User: An arginine sits among aromatic side chains at a site on my target, a primase C-terminal domain-containing protein from Enterobacteriaceae. How does this 82-residue minibinder meet it?

Target: KKEVRKSIVAEGRNTALFDNLRFYAYSIIFKYQKNDDFCGFMSALEEEAENINDSFEDQLSFKEINHTIRSISSWVWGTFDSDTFSEIQSNRAKK

Starting binder: GIRESVEYGRKLPEDILEGRFPGTEEEKEEVTRIAKEILEKYRDKMSPQQQQIVENLLELADDPRALAMIADILATVIAGLL

Backbone model:
């Protein structure tokens, strides 16, 4: 019962972190992909995740934060990396 | 249950990963129009940062990557209101 209550509270903050960090990643991804700078992208996400977590009254654990950072970075970078980008550029060439 | 809103938001990124982007110029224009309507209707439910991100992405609406990001943000906002 106590574990269920803690899980519900943690899920709300995990969701808030996931959403806000994901949207932040969208705002910066094109800048870092232009320079092929995954390491800079990761560093920016880590910094923003810490800022978001600092805003919570009860902070998420280091493990939870890192899981979220890895999930978002892998997904966003992979979705918009060179394979996906080449497909989009092929579509643009038709113009 | 508790996770229906989270699962709804998760399904949209899976559709994007499977390559279901708006394909025609007509589809892209329609998604852009709907996104602007949703942004206007739900602006007060979004943080200033979220609003700015959507507005910046709308400037790139010819890019299906930007449209996918807009759809994700707006679907997430709407799911949170339900």
């Amino acid at each position: 019962k106590k574990e269920v209550r803690k899980s519900i509270v943690a899920e709300g903050r995990n969701t808030a972190l996931f959403d806000n960090l994901r949207f932040y990643a969208y705002s910066i991804i094109f800048k870092y992909q232009k320079n092929d700078d995954f390491c800079g992208f990761m560093s920016a996400l880590e910094e923003e995740a810490e800022n978001i977590n600092d805003s919570f009254e009860d902070q998420l654990s280091f493990k939870e934060i890192n899981h979220t950072i890895r999930s978002i970075s892998s997904w966003v970078w992979g979705t918009f990396d060179s394979d996906t980008f080449s497909e989009i550029q092929s579509n643009r060439a038709k113009k | 249950g508790i996770r229906e809103s989270v699962e709804y938001g998760r399904k949209l990124p899976e559709d994007i990963l499977e390559g279901r982007f708006p394909g025609t110029e007509e589809e892209k224009e329609e998604v852009t129009r709907i996104a602007k309507e949703i942004l206007e209707k739900y602006r007060d439910k979004m943080s200033p940062q979220q609003q700015q991100i959507v507005e910046n992405l709308l400037e790139l609406a010819d890019d299906p990557r930007a449209l996918a990001m807009i759809a994700d943000i707006l679907a997430t906002v709407i799911a949170g209101l339900l």

Expert: None of these binders has been made or tested, so all structures and binding effects are predictions. That arginine, target Arg22, forms a salt bridge with binder Asp72 and a hydrogen bond with binder Thr76. Binder helices 3 and 4 cover target Phe23, Tyr26, Phe30, Phe80 and Phe85, while helix 1 reaches target Trp75. Each design is compared with its parent, the best design so far.

User: Does M69W help or compromise recognition of the target?

Expert: Predicted recognition is compromised. Binder Met69, in helix 4, nestles against target Tyr26, Phe30 and Phe80, and with tryptophan the binder cannot be placed reliably. The rigid double ring may be too large for that space. The parent stays.

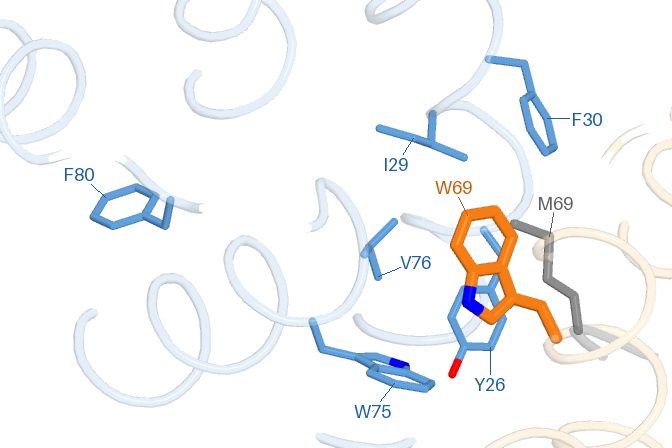
M69W near target Tyr26, Phe30 and Phe80, with the old side chain gray, the new one orange and target residues blue. Each close-up shows one of several predicted models, with close polar atoms joined by dashes; the text goes by what most predictions agree on, which may be fewer bonds.

User: Does the design with E25A and R65F bind less or more avidly than the parent?

Expert: Far less avidly, by prediction, so both are dropped. Binder Arg65, in helix 4, lies against target Phe30, Phe80 and Phe85, whereas binder Glu25, in helix 2, has no lasting contact. That makes R65F the likelier cause, but the edits come together and the new pose is uncertain.

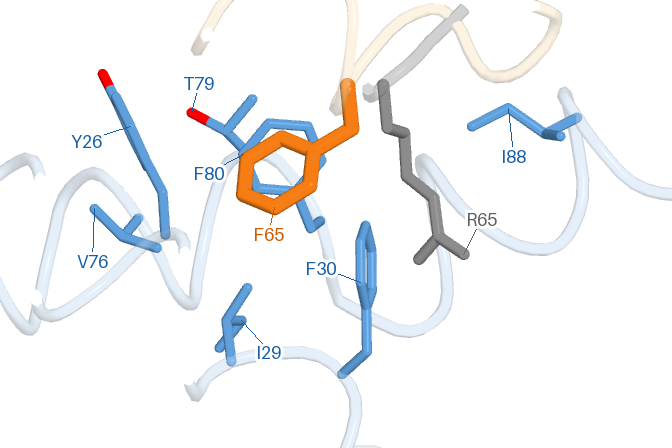
R65F laid onto the parent's pose, near target Phe30 and Phe80.

User: Classify I2D as affinity-enhancing, affinity-reducing or neutral.

Expert: Affinity-enhancing in the prediction, and this design becomes the parent. Neither isoleucine nor aspartate at the start of binder helix 1 holds a contact with the target. The pose shifts, but the contacts do not explain the gain.

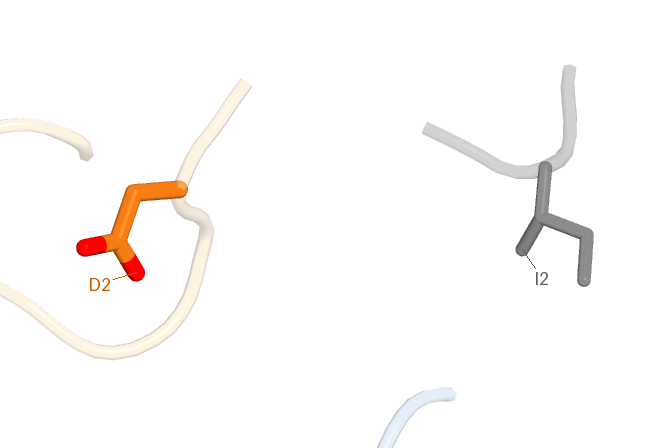
I2D with the old binder laid onto the new pose and no target residue nearby.

User: What is the expected binding outcome of L39F?

Expert: Probably improved binding, so L39F joins I2D in the parent. This position in binder helix 2 makes no consistent target contact before or after. The larger ring might improve the binder's internal packing, though that is conjecture.

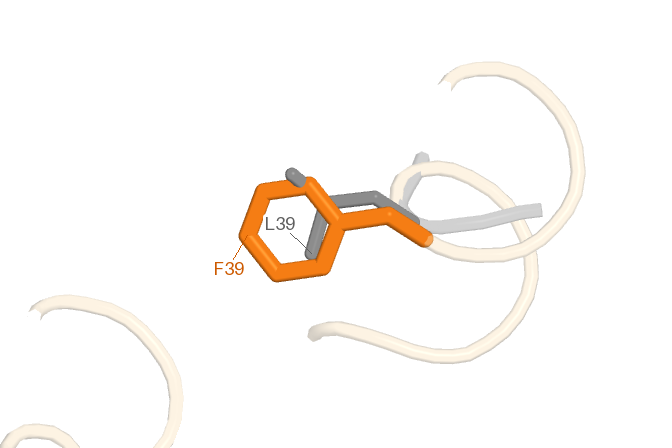
L39F with the old binder laid onto the new pose and no target residue in range.

User: Predict the consequence of L60E for target engagement.

Expert: Probably no change in engagement, and the parent stays. Binder Leu60, in helix 3, rests on target Phe30. Glutamate gives up that contact and the pose moves, suggesting that this hydrophobic contact is dispensable.

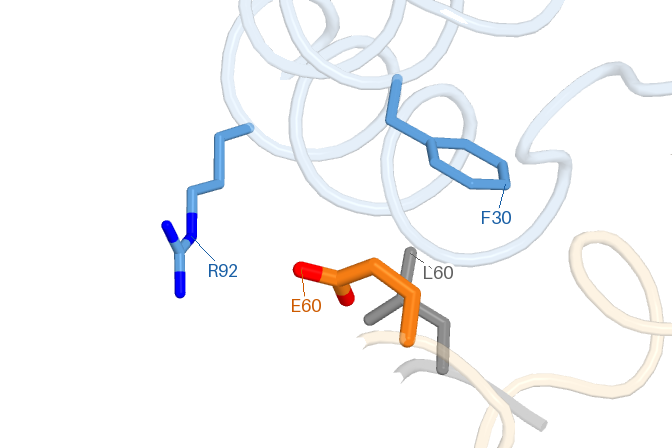
L60E with target Phe30 and Arg92.

User: Does L57I help or compromise recognition?

Expert: Predicted recognition is severely compromised, so leucine stays. Binder Leu57, in helix 3, only grazes target Tyr26 and Phe30. Isoleucine settles against Tyr26, and the pose shifts. It branches closer to the backbone than leucine, which may disturb how the helix sits despite the firmer contact.

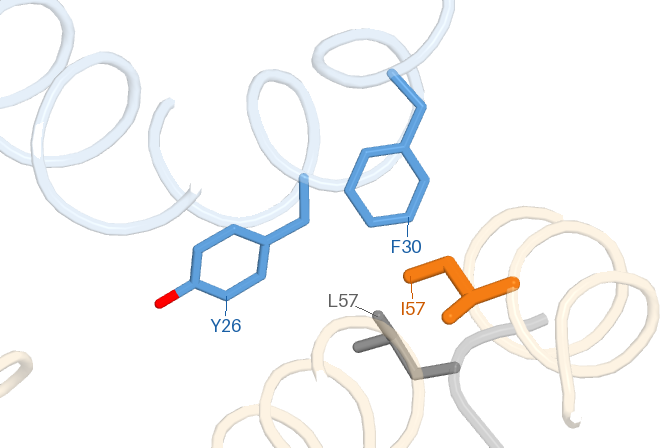
L57I with target Tyr26 and Phe30.

User: Does the T76F design bind less or more avidly than the parent?

Expert: Less avidly, as modelled, and it is set aside. Binder Thr76, in helix 4, touches target Asp19 and Phe23 and hydrogen-bonds to target Arg22. Phenylalanine keeps the packing but has no hydroxyl, and the bond disappears. As the pose shifts, binder Met69 gains target Ile29 but loses Phe80, and binder Arg65 loses target Phe80 and Phe85. Both the missing bond and the added bulk could contribute.

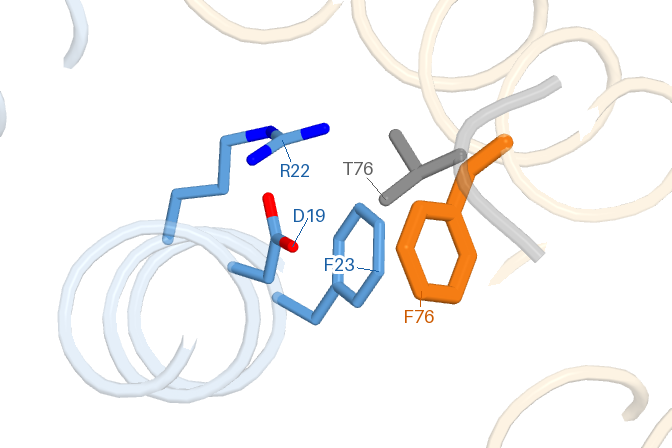
T76F with target Asp19, Arg22 and Phe23.

User: How would you classify the effect of D63E on affinity?

Expert: It is predicted to be affinity-reducing, so aspartate stays. Asp63, in a binder loop, brushes target Phe85, while glutamate brushes target Phe30 instead. The charge is unchanged, and such faint contacts do not explain the loss.

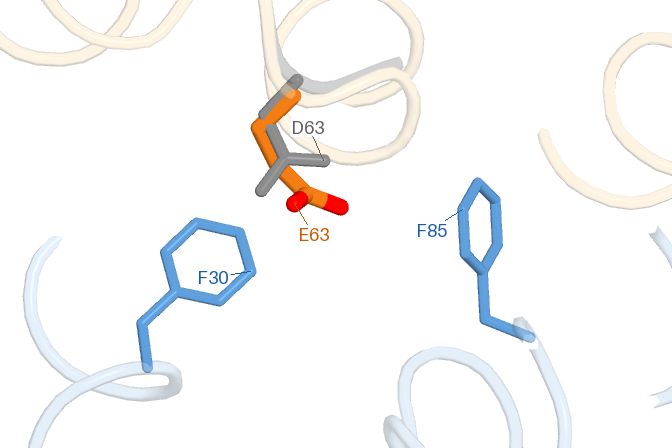
D63E with the old binder laid onto the new pose, near target Phe30 and Phe85.

User: What binding outcome is expected from P13F with P22K?

Expert: Probably much improved binding, and both edits enter the parent. Binder Pro13, in helix 1, touches target Trp75 in the starting design but no longer does so steadily in the parent. Phenylalanine packs against that tryptophan, while binder loop position 22 has no stable contact either way. Pairing two aromatic rings plausibly drives the gain, but neither edit is seen alone.

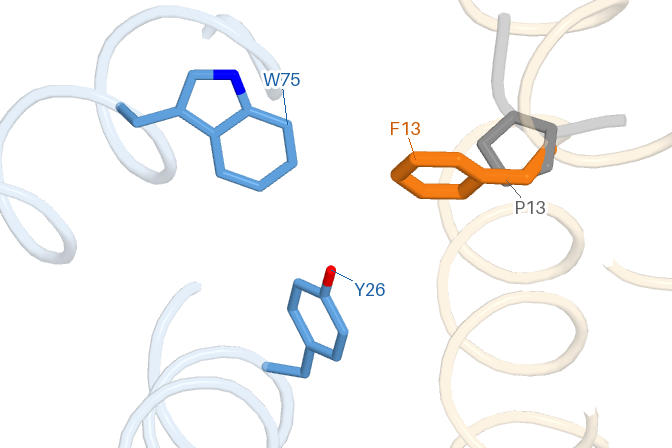
P13F with target Tyr26 and Trp75.

User: Predict what F13M with D72E does to engagement.

Expert: Probably far weaker engagement, so neither is kept. Binder Met13 retains target Trp75 and adds Phe80. In helix 4, binder Glu72 keeps the salt bridge to target Arg22 and the hydrogen bond to target Tyr26, but loses aspartate's packing against that tyrosine. Binder Gln49 also gains a hydrogen bond to target Glu48. Losing the ring, lengthening the acid, or both may outweigh these additions.

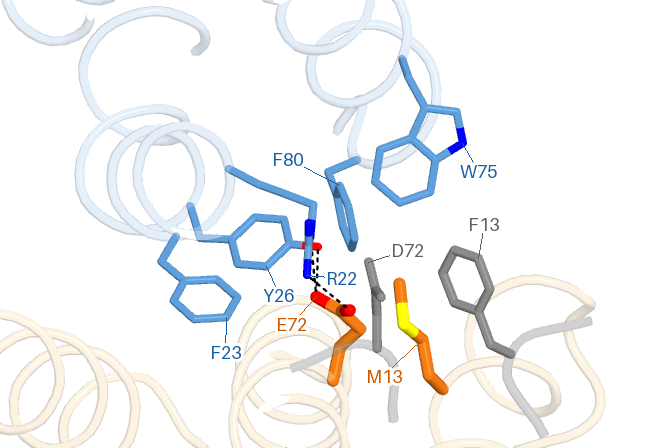
D72E and F13M with target Arg22, Tyr26, Trp75 and Phe80.

User: Does D63F help or compromise recognition?

Expert: It greatly compromises predicted recognition and is dropped. Binder Asp63 has no persistent target contact in this parent, and phenylalanine reaches target Ile88, so the contacts do not account for the loss. Since glutamate also fares worse, the loop may depend on aspartate's short polar side chain for its shape.

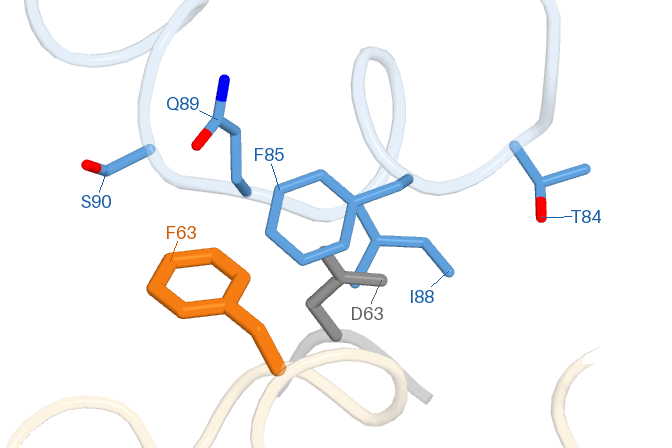
D63F with target Phe85 and Ile88.

User: Is the T50 replacement, Q50T, a less or more avid binder than the parent?

Expert: About equally avid, by prediction, and the parent stays. Binder Gln50, in helix 3, hydrogen-bonds to target Asn20, whereas the shorter threonine leans on target Phe23. One contact may compensate for the other.

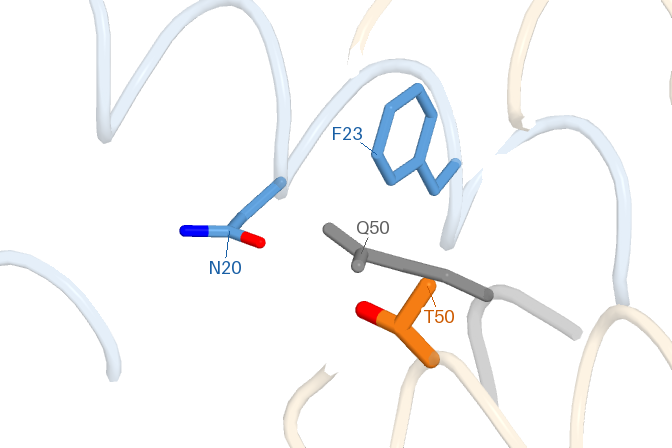
Q50T with target Asn20 and Phe23.

User: Classify the design combining D63F and I73V.

Expert: Strongly affinity-reducing, as computed, so it is discarded. Binder Phe63 meets target Phe30 and Ile88, and binder Val73, in helix 4, keeps isoleucine's contacts with target Phe23 and Tyr26. The pose shifts, with binder Leu17 gaining target Trp75 and binder Arg65 losing target Phe85. D63F alone already brings a large loss, so valine's effect remains unclear.

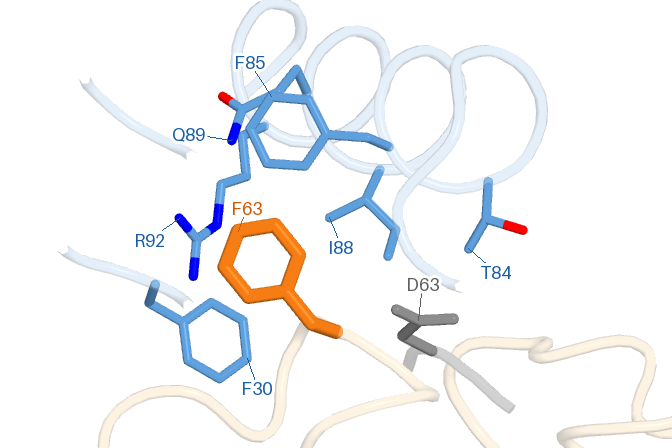
D63F with target Phe30, Phe85 and Ile88.

User: What is the expected outcome of D63F with D72Y?

Expert: Probably greatly diminished binding, and neither edit is kept. No dependable pose emerges. Tyrosine lacks the charge that binder Asp72 offers target Arg22, which could hurt, but D63F may be enough to explain the result.

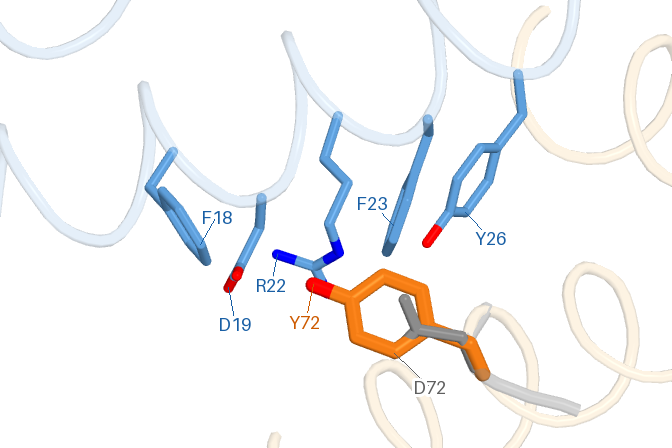
D72Y laid onto the parent's pose, near target Arg22, Phe23 and Tyr26.

User: Predict the consequence of T76Y for engagement.

Expert: Probably weaker engagement, so threonine stays. Binder Tyr76 lies against target Asp19 and Phe23 but loses the hydrogen bond to target Arg22, just as phenylalanine does. Its hydroxyl presumably sits too far from the backbone to replace threonine's.

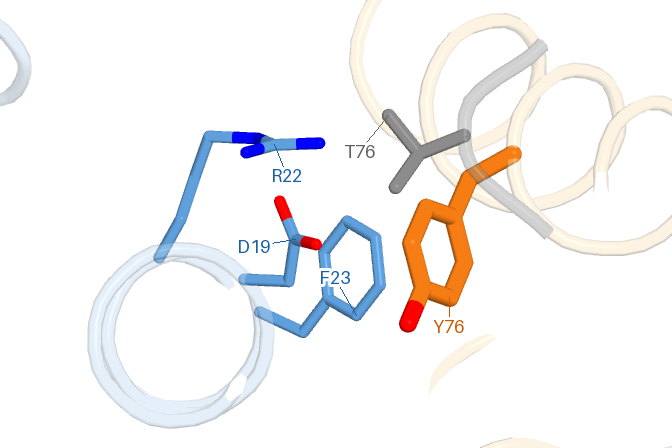
T76Y with target Asp19, Arg22 and Phe23.

User: Does L60V help or compromise recognition?

Expert: Predicted recognition is essentially unaffected, and the parent stays. The smaller valine loses contact with target Phe30, while binder Gln50 picks up target Phe23 and binder Pro64 picks up target Phe85. As with L60E, the leucine's contact appears expendable.

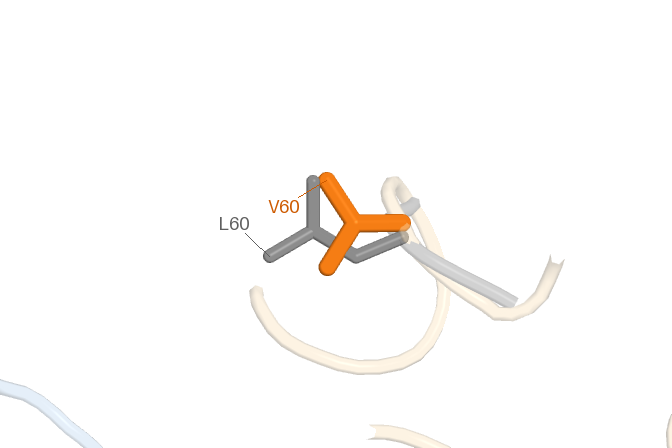
L60V with the old binder laid onto the new pose and no target residue close enough to draw.

User: Does the M69F design bind less or more avidly?

Expert: About equally avidly in the prediction, so methionine stays. Binder Phe69 keeps target Tyr26, Phe30 and Phe80 and adds Ile29. Binder Phe13 and Gln50 gain target Phe80 and Phe23 respectively, and the backbone of binder Lys22 hydrogen-bonds to target Arg92, while binder Leu17 loses target Thr79. The site seems to accept a single ring more readily than tryptophan's two, but the extra contacts bring no clear benefit.

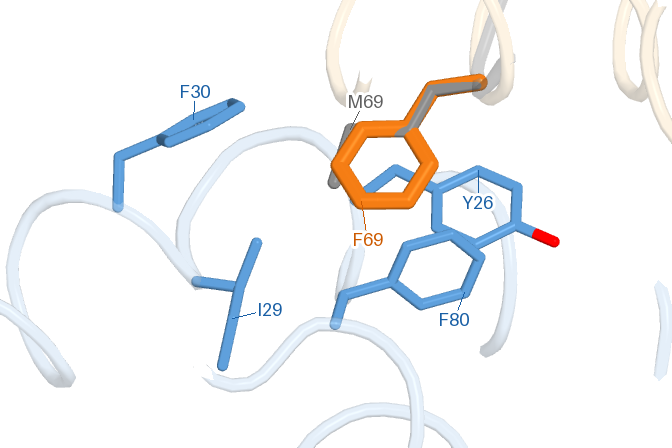
M69F with the old binder laid onto the new pose, near target Tyr26, Ile29, Phe30 and Phe80.

User: Classify I73D by its effect on affinity.

Expert: It is predicted to be strongly affinity-reducing and is dropped. Binder Ile73 sits against target Phe23 and Tyr26, and with aspartate the pose becomes unreliable. Burying a charge against those rings probably costs its hydration while removing hydrophobic packing.

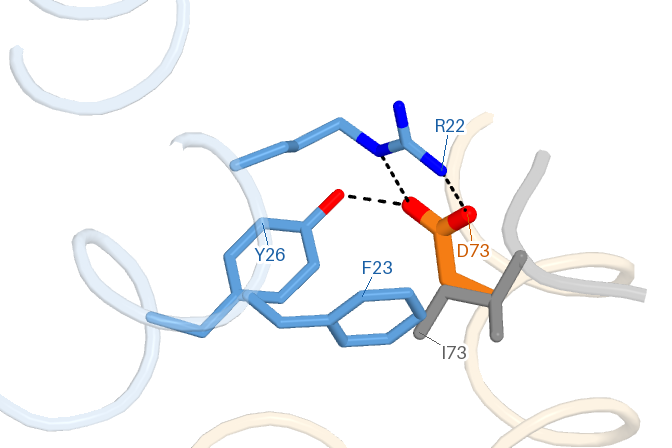
I73D with target Arg22, Phe23 and Tyr26.

User: What binding outcome is expected from E26R with V31A?

Expert: Probably unchanged binding, and the parent stays. Both positions lie in binder helix 2, without sustained target contact before or after. Binder Gln50 gains packing against target Phe23, to no evident advantage.

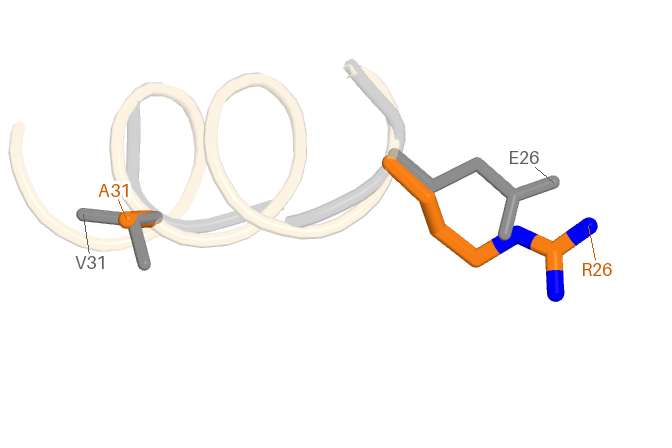
E26R and V31A with the old binder laid onto the new pose and no target residue nearby.

User: Which design is best overall?

Expert: The one carrying I2D, L39F, P13F and P22K. It is predicted to bind far better than the start, and its interface is modelled with confidence.

Final binder: GDRESVEYGRKLFEDILEGRFKGTEEEKEEVTRIAKEIFEKYRDKMSPQQQQIVENLLELADDPRALAMIADILATVIAGLL

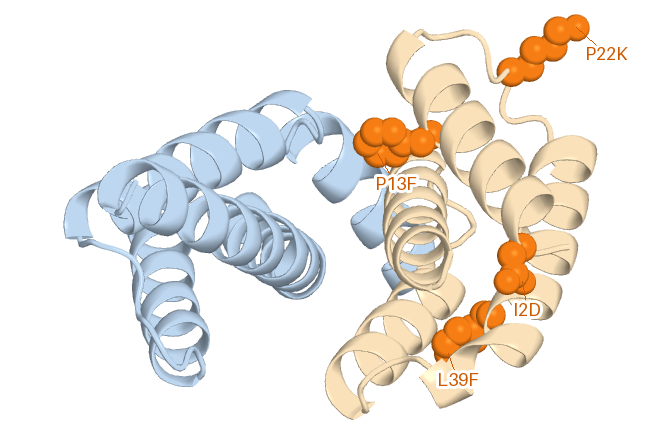
The whole final complex, with the target pale blue, the binder pale orange and the side chains changed by I2D, P13F, P22K and L39F as orange spheres.

User: What does this target want from a binder?

Expert: The predictions favor hydrophobic cover for its aromatic residues and short polar partners for its Arg22. Binder helix 4 carries much of this. Its Asp72 pairs with target Arg22 and hydrogen-bonds to target Tyr26, and its Thr76 hydrogen-bonds to the same arginine. Binder Ile73 supplies a nonpolar surface for target Phe23 and Tyr26, methionine or phenylalanine at binder position 69 meets target Tyr26, Phe30 and Phe80, and binder Arg65 lies along target Phe80 and Phe85.

Around that core, the favored design puts binder Phe13 on target Trp75, binder Leu17 on target Thr79 and Phe80, and binder Ile53 on target Phe23 and Ser27. The binder's Asp2, Phe39, Leu57 and Asp63 are preferred despite little or no direct contact, while its positions 50 and 60 tolerate the replacements tried.

In the binder, the predictions argue against tryptophan at 69, aspartate at 73, aromatic rings at 76, isoleucine at 57, and glutamate or phenylalanine at 63. Replacing binder Phe13, Arg65 or Asp72 also looks risky, though that evidence comes only from paired edits.